Mutations in a minibinder against flagellar protein FlgN

The target was the flagellar protein FlgN from Alteromonadaceae.

Target sequence: MTNAFEIVNQQMQQLEELSGLLSQELDAFTHRDPAKIIDIAESKVKTLTTITELDAQLSQLPNLSALKSEAKFSQLVEQCAVKLNELKTQNAVNERVIKTSLNNVTQLKQSLLSLKNANAMTYDKKGKAMTQTLGAGIKA

Starting binder sequence: VTLLEYLLELMPEGEEEEKKAEEKLEGEERERRMRKRLKRWIKREAKGRAEIAKMFKEEDGEEEEQ

The two are predicted to dock like this:
Amino acid sequence: MTNAFEIVNQQMQQLEELSGLLSQELDAFTHRDPAKIIDIAESKVKTLTTITELDAQLSQLPNLSALKSEAKFSQLVEQCAVKLNELKTQNAVNERVIKTSLNNVTQLKQSLLSLKNANAMTYDKKGKAMTQTLGAGIKA
Amino acid sequence: VTLLEYLLELMPEGEEEEKKAEEKLEGEERERRMRKRLKRWIKREAKGRAEIAKMFKEEDGEEEEQ
């Protein structure tokens, strides 16, 4: 059985790996590199899954309650918490960039679909779809 | 209380009904539910990233044809 200090040290190593992946993720989205985006997403799954499994292993240790009151162990866990707060900031930046990129592409597709739908409704106005957005939207 | 709670903060968008159910639980059952929610988040994020990558790939293909 791996001791609690080794588990938390491994978690810290995984958090450092995640920080690197978040930096690479931002770069991949900035350069619109789909192959890197996919590769990084797969690596993030592995890293986050490993961290989750290490947390489960830690929670199963019989002496965990006693260790939580020890200063040396508490300091190591606090180091992980500090790192996680830094990662939260990194992730928030990435999410905003990704959301902006997605919104731009989605808005373009929505505009093209609206033009297609306006043409279809014009052709079919006598038959069925009488609903139109008045004064706005794209007409054919 | 745990690193698990901090990890869930990385994935802020929520399953609000599950969060409320988790708040009624204590101990190991709460942690089990939180880990399950986190694993679901991990998969959902990866799927979303792949979908966006696909959209970028389609955009590049259209540009090359023109």
């Amino acid at each position: 059985m791996t001791n609690a200090f080794e588990i938390v040290n491994q978690q810290m190593q995984q958090l450092e790996e995640l920080s690197g992946l978040l930096s690479q993720e931002l770069d991949a989205f900035t350069h619109r590199d789909p192959a890197k985006i996919i590769d990084i997403a797969e690596s993030k799954v592995k890293t986050l899954t490993t961290i989750t499994e290490l947390d489960a292993q830690l929670s199963q240790l019989p002496n965990l309650s006693a260790l939580k009151s020890e200063a040396k162990f508490s300091q190591l866990v606090e180091q992980c918490a500090v790192k996680l707060n830094e990662l939260k900031t990194q992730n928030a930046v990435n999410e905003r960039v990704i959301k902006t990129s997605l919104n731009n592409v989605t808005q373009l597709k929505q505009s093209l679909l609206s033009l297609k739908n306006a043409n279809a409704m014009t052709y079919d106005k006598k038959g069925k779809a009488m609903t139109q957005t008045l004064g706005a939207g794209i007409k054919a | 209380v745990t690193l698990l709670e901090y990890l869930l903060e990385l994935m802020p968008e929520g399953e609000e009904e599950e969060k409320k159910a988790e708040e009624k639980l204590e101990g190991e059952e709460r942690e089990r539910r939180m880990r399950k929610r986190l694993k679901r988040w991990i998969k959902r994020e990866a799927k979303g990233r792949a979908e966006i990558a696909k959209m970028f790939k389609e955009e590049d293909g259209e540009e090359e044809e023109q």

All structures and outcomes described here were computed rather than measured, and real binding may differ.

1. The first variant carried Y6K/K39M, and predicted binding improved greatly. Binder Tyr6, in helix 1, had rested against target Ala81 and Leu84, whereas lysine kept only Ala81. In helix 3, Met39 retained the old lysine's contact with target Thr52 and added Thr49, perhaps because an uncharged chain suited the threonine methyl groups. Binder Val1 also settled against target Leu58, Ser59 and Leu64. Neither mutation could be credited alone, and the variant became the template, the design on which further mutations were made.

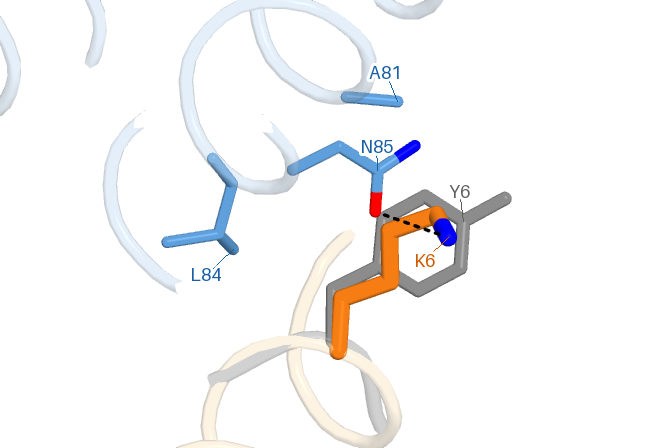
Y6K beside target Ala81, Leu84 and Asn85, with the old side chain in gray, the new one in orange and target residues in blue. The close-ups each come from a single predicted structure, whose polar contacts are dashed; only those that persist from model to model count as bonds in the text.

2. When K6Y/R35A was introduced, much looser binding was predicted. The restored tyrosine regained target Leu84, but binder Val1 lost its new contacts. Binder Arg35 had lain against target Thr52 and Ala56, formed a salt bridge with Asp55 and hydrogen-bonded to Ser59, while alanine only grazed Thr52. Either mutation could have contributed to the decline.

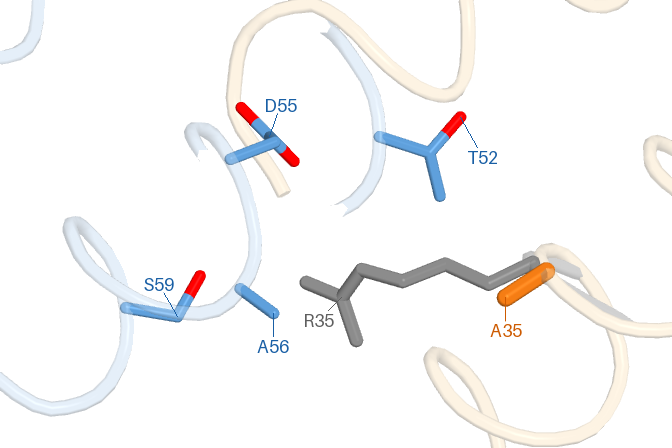
R35A with target Thr52, Asp55, Ala56 and Ser59.

3. In the predictions, R35E/E59I appeared to compromise binding. Binder Glu35 kept only target Thr52, and its negative charge could not replace arginine's pairing with Asp55. Binder Ile59 gave up a salt bridge to target Arg32, retaining Leu108 and adding Val105. The binder's N-terminus gained a backbone hydrogen bond to target Ser59 but left Leu58 and Leu64. The gains apparently did not repay the losses.

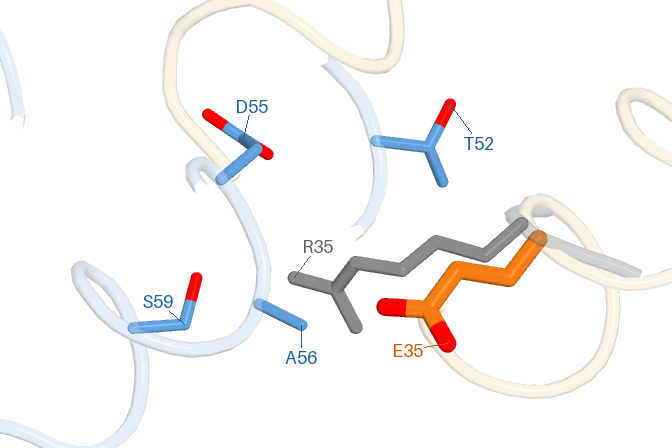
R35E with target Thr52, Asp55, Ala56 and Ser59.

4. Relative to the template, E9Q/F56K made a far poorer predicted binder. The variant could not be placed reliably on the target, so only the old contacts offered clues. Binder Glu9 had paired with target Lys88, and binder Phe56 had nestled among target Phe29, Arg32, Ile37 and Val105. Lysine would plausibly suit that largely hydrophobic patch badly, especially beside an arginine, although its effect was not isolated.

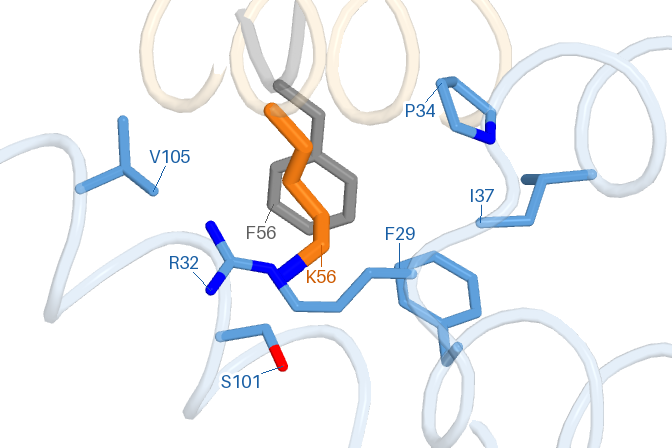
F56K with target Phe29, Arg32, Ile37 and Val105.

5. For L3I/M55A, the computed consequence was much worse binding. Binder Ile3 kept target Gln11 and Cys80 and added Leu84, yet binder Val1 came away from target Leu58, Ser59 and Leu64. Binder Met55 had covered target Leu102 and Val105, whereas alanine scarcely reached Val105. Lost hydrophobic contact at either end of the interface could have been responsible.

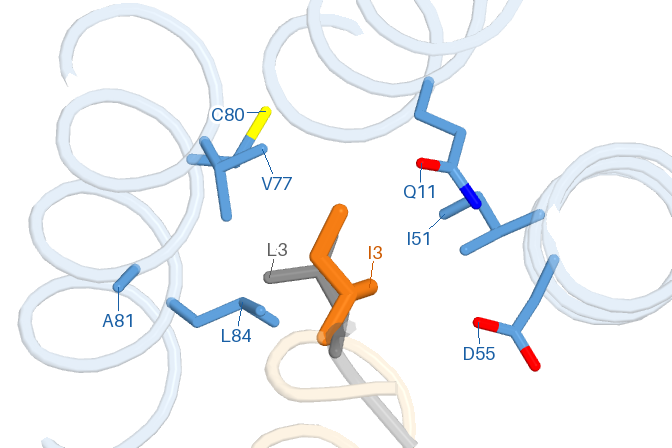
L3I with target Gln11, Cys80 and Leu84.

6. With L3F introduced alone, modelled binding became much looser. The binder's new ring kept target Gln11 and Cys80 and also reached Leu15, Ile51, Asp55 and Leu84. However, binder Val1 lost its backbone hydrogen bond to target Asp55 and its hold on Leu58 and Ser59. The bulkier residue may have won its contacts by displacing the N-terminus.

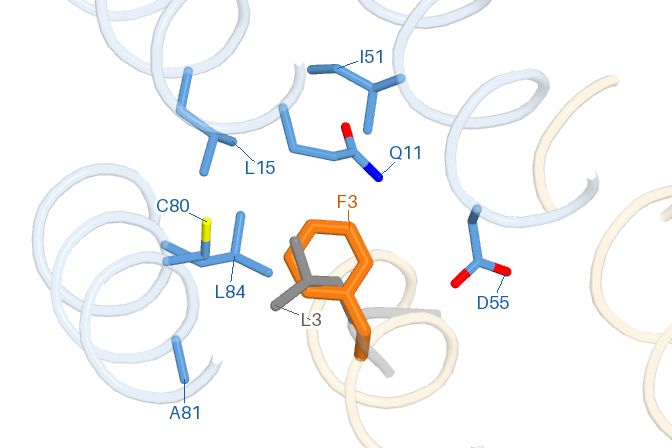
L3F with target Gln11, Leu15, Ile51, Asp55, Cys80 and Leu84.

7. By computation, R35K/R49V appeared to compromise binding severely, and no dependable arrangement of the complex emerged. Binder Arg49 had formed salt bridges with target Glu25 and Glu95 while lying along Phe29, Ala41 and Ile98. Valine offered neither that charge nor that reach. Lysine preserved the charge at binder position 35, though not necessarily arginine's bonds to target Asp55 and Ser59.

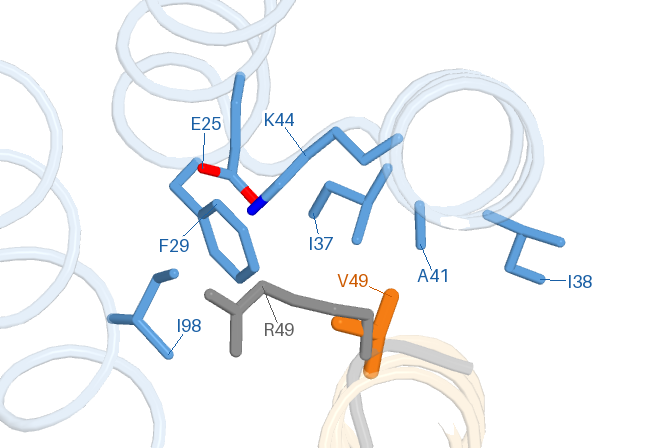
R49V with target Glu25, Phe29, Ala41 and Ile98.

8. Compared with the template, A46I/E59D was expected to bind far more poorly, and its position on the target was uncertain. Binder Ala46 had only brushed target Ala41 and Val45, but there may have been too little room for isoleucine. Shortening binder Glu59 might also have strained its salt bridge to target Arg32. Neither explanation could be confirmed.

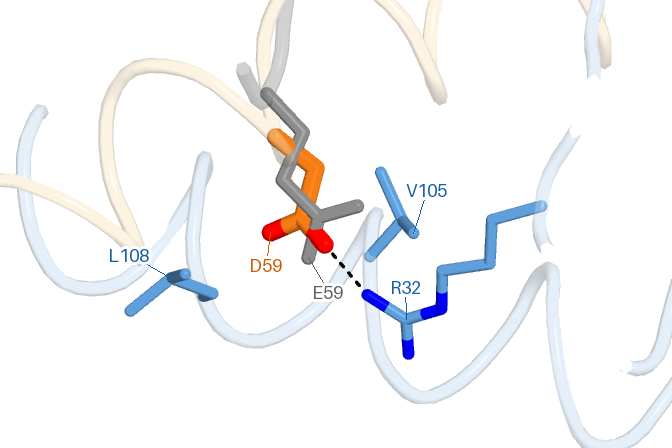
E59D with target Arg32, Val105 and Leu108.

9. The next variant carried R49A, and predicted binding worsened sharply. Binder Ala49 lost the salt bridges to target Glu25 and Glu95 and made only glancing contact with Ile37 and Ala41. Elsewhere, binder Glu31 gained a hydrogen bond to target Ser59, while binder Val1 and Thr2 left target Leu58. This single mutation suggested that arginine's length and charge mattered, despite the like charge of nearby target Lys44.

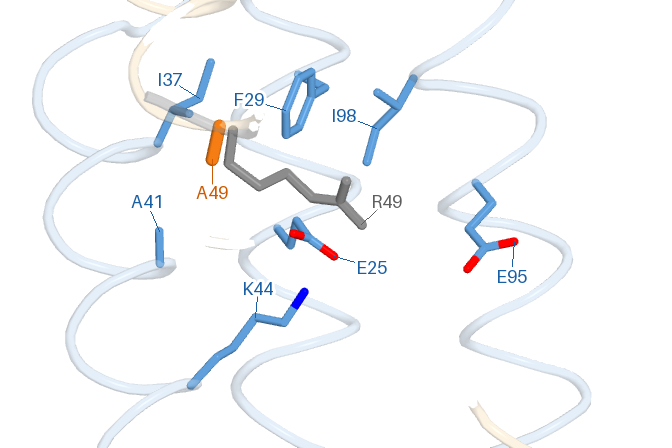
R49A with target Glu25, Phe29, Ala41, Lys44, Glu95 and Ile98.

10. Introducing L10Y led to looser predicted binding. Binder Leu10 had leaned on target Leu84 and Lys88, whereas tyrosine met Leu18 and Asn91 instead. Binder Lys6 also lost target Ala81. The larger ring probably disturbed the seating of helix 1.

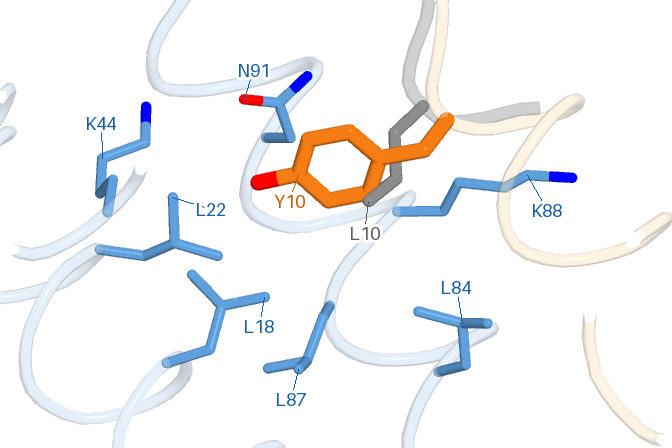
L10Y with target Leu18, Leu84, Lys88 and Asn91.

11. As modelled, L7I appeared to impair binding greatly. Both side chains at binder position 7 touched target Ile51 and Leu84, so the local contacts did not explain the result. Binder Val1 and Thr2, however, lost their backbone hydrogen bonds to target Asp55, and Val1 left target Leu64. Branching nearer the backbone may have shifted the neighboring N-terminus.

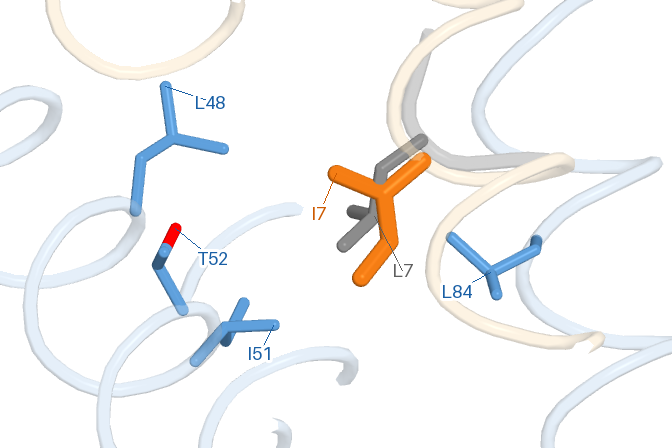
L7I with target Leu48, Ile51, Thr52 and Leu84.

12. Against the template, L3V/E9D gave a much poorer predicted binder. Binder Val3 kept target Gln11 but exchanged Cys80 for Leu84. Binder Asp9 hardly reached target Lys88, and the salt bridge disappeared even though the charge was conserved. Both side chains had been shortened, and their effects could not be separated.

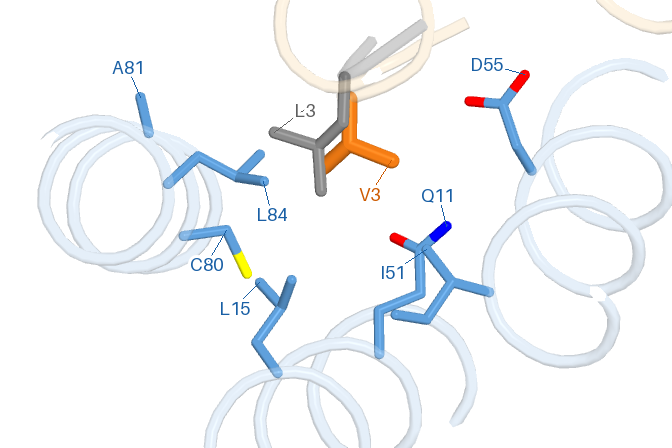
L3V with target Gln11, Cys80 and Leu84.

13. For V1S/T2L, the computed consequence was improved binding. Binder Ser1 gave up valine's packing but still hydrogen-bonded to target Asp55. Binder Leu2 lost threonine's backbone bond to that aspartate, kept target Leu58 and Val77, and extended to Leu64, Lys68 and Phe73. Leucine seemed to take over the hydrophobic role from position 1, although the mutations were tested only together. This variant became the template.

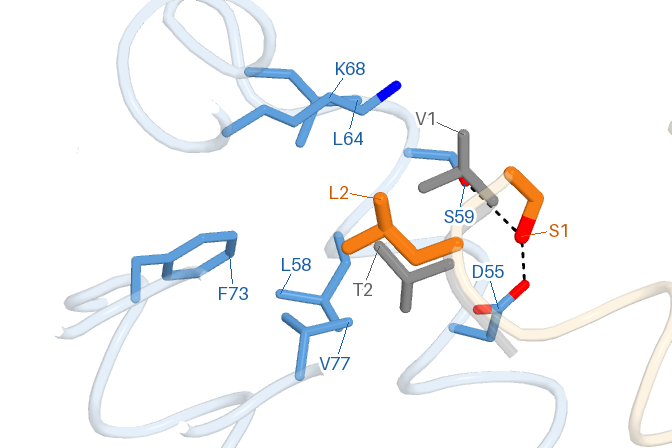
V1S/T2L with target Asp55, Leu58, Leu64, Lys68, Phe73 and Val77.

14. When I52V/K57R was introduced, predicted binding held about steady. Binder Val52 kept target Phe29 and added Leu102, while binder Arg57 rested on target Pro34 as lysine had. These conservative mutations appeared to be tolerated, but they were not carried forward.

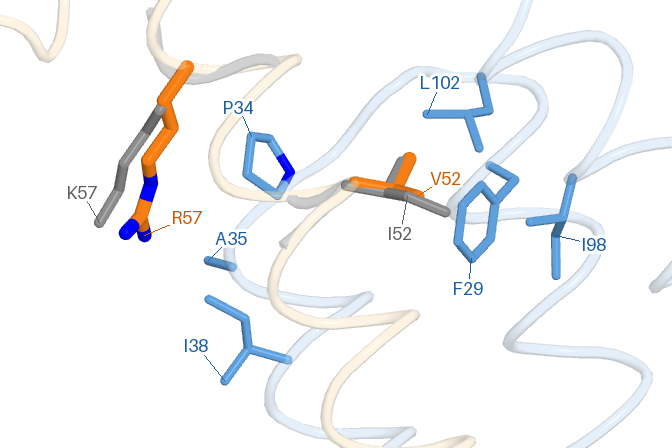
I52V/K57R with target Phe29, Pro34 and Leu102.

15. In the predictions, G14Q appeared to boost binding. Neither residue at this binder loop position made lasting contact with the target, so contacts did not account for the gain. Replacing a flexible glycine may have steadied the loop. The mutation was kept in the template.

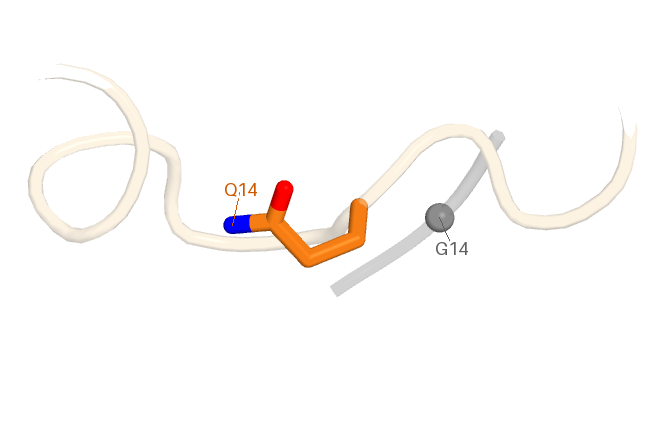
G14Q, with no target residue close enough to be drawn.

16. Relative to that template, L7R/E58R made a far poorer predicted binder, with no trustworthy placement on the target. Binder Leu7 had sat against target Ile51, Asp55 and Leu84, where arginine would bring a bulky charged group into mostly hydrophobic surroundings. Binder Glu58 had paired with target Lys109, which arginine would tend to repel. Either mutation might have sufficed.

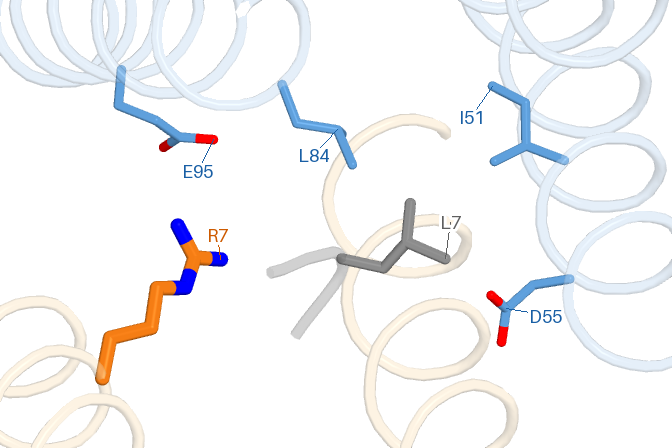
L7R laid onto the earlier template's pose, with target Ile51, Asp55, Leu84 and Glu95.

The best design was variant 15, which carried V1S/T2L/Y6K/G14Q/K39M. It was predicted to bind far better than the starting design, and its interface was modelled with confidence.

Final binder sequence: SLLLEKLLELMPEQEEEEKKAEEKLEGEERERRMRKRLMRWIKREAKGRAEIAKMFKEEDGEEEEQ

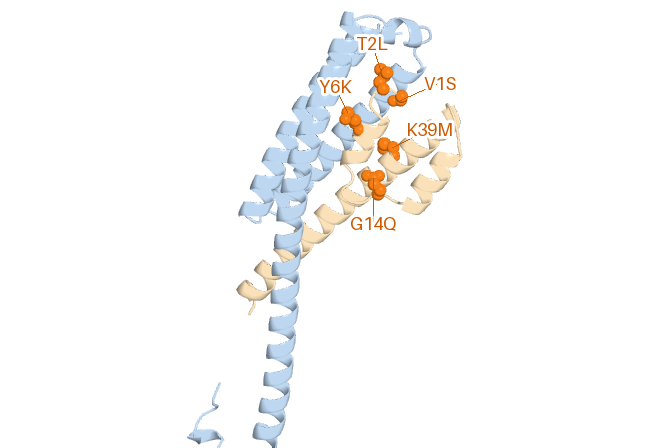
The final complex, with the target in pale blue, the binder in pale orange and side chains that differ from the start as orange spheres.

At the binder's N-terminal end, the predictions favored a small polar residue at position 1 beside target Asp55, together with leucine at position 2 for the patch around target Leu58, Leu64 and Phe73. Binder positions 3, 7 and 10 preferred leucine, clustered around target Leu84, and binder Glu9 had the length to reach target Lys88. Binder Lys6 and Met39 were favored as a pair, and glutamine was preferred to glycine at position 14.

In helix 3, the clearest predicted need was for binder Arg49, bridging target Glu25 and Glu95. Evidence from paired mutations also supported keeping binder Arg35 near target Thr52, large hydrophobic residues at binder positions 55 and 56 around target Val105, and binder Glu58 and Glu59 opposite target Lys109 and Arg32. The predictions argued against aromatic or beta-branched replacements for the clustered leucines, shortened or reversed salt-bridge partners, and new charges in hydrophobic patches. Additional contacts at one position were no assurance of better predicted binding when neighboring residues lost theirs.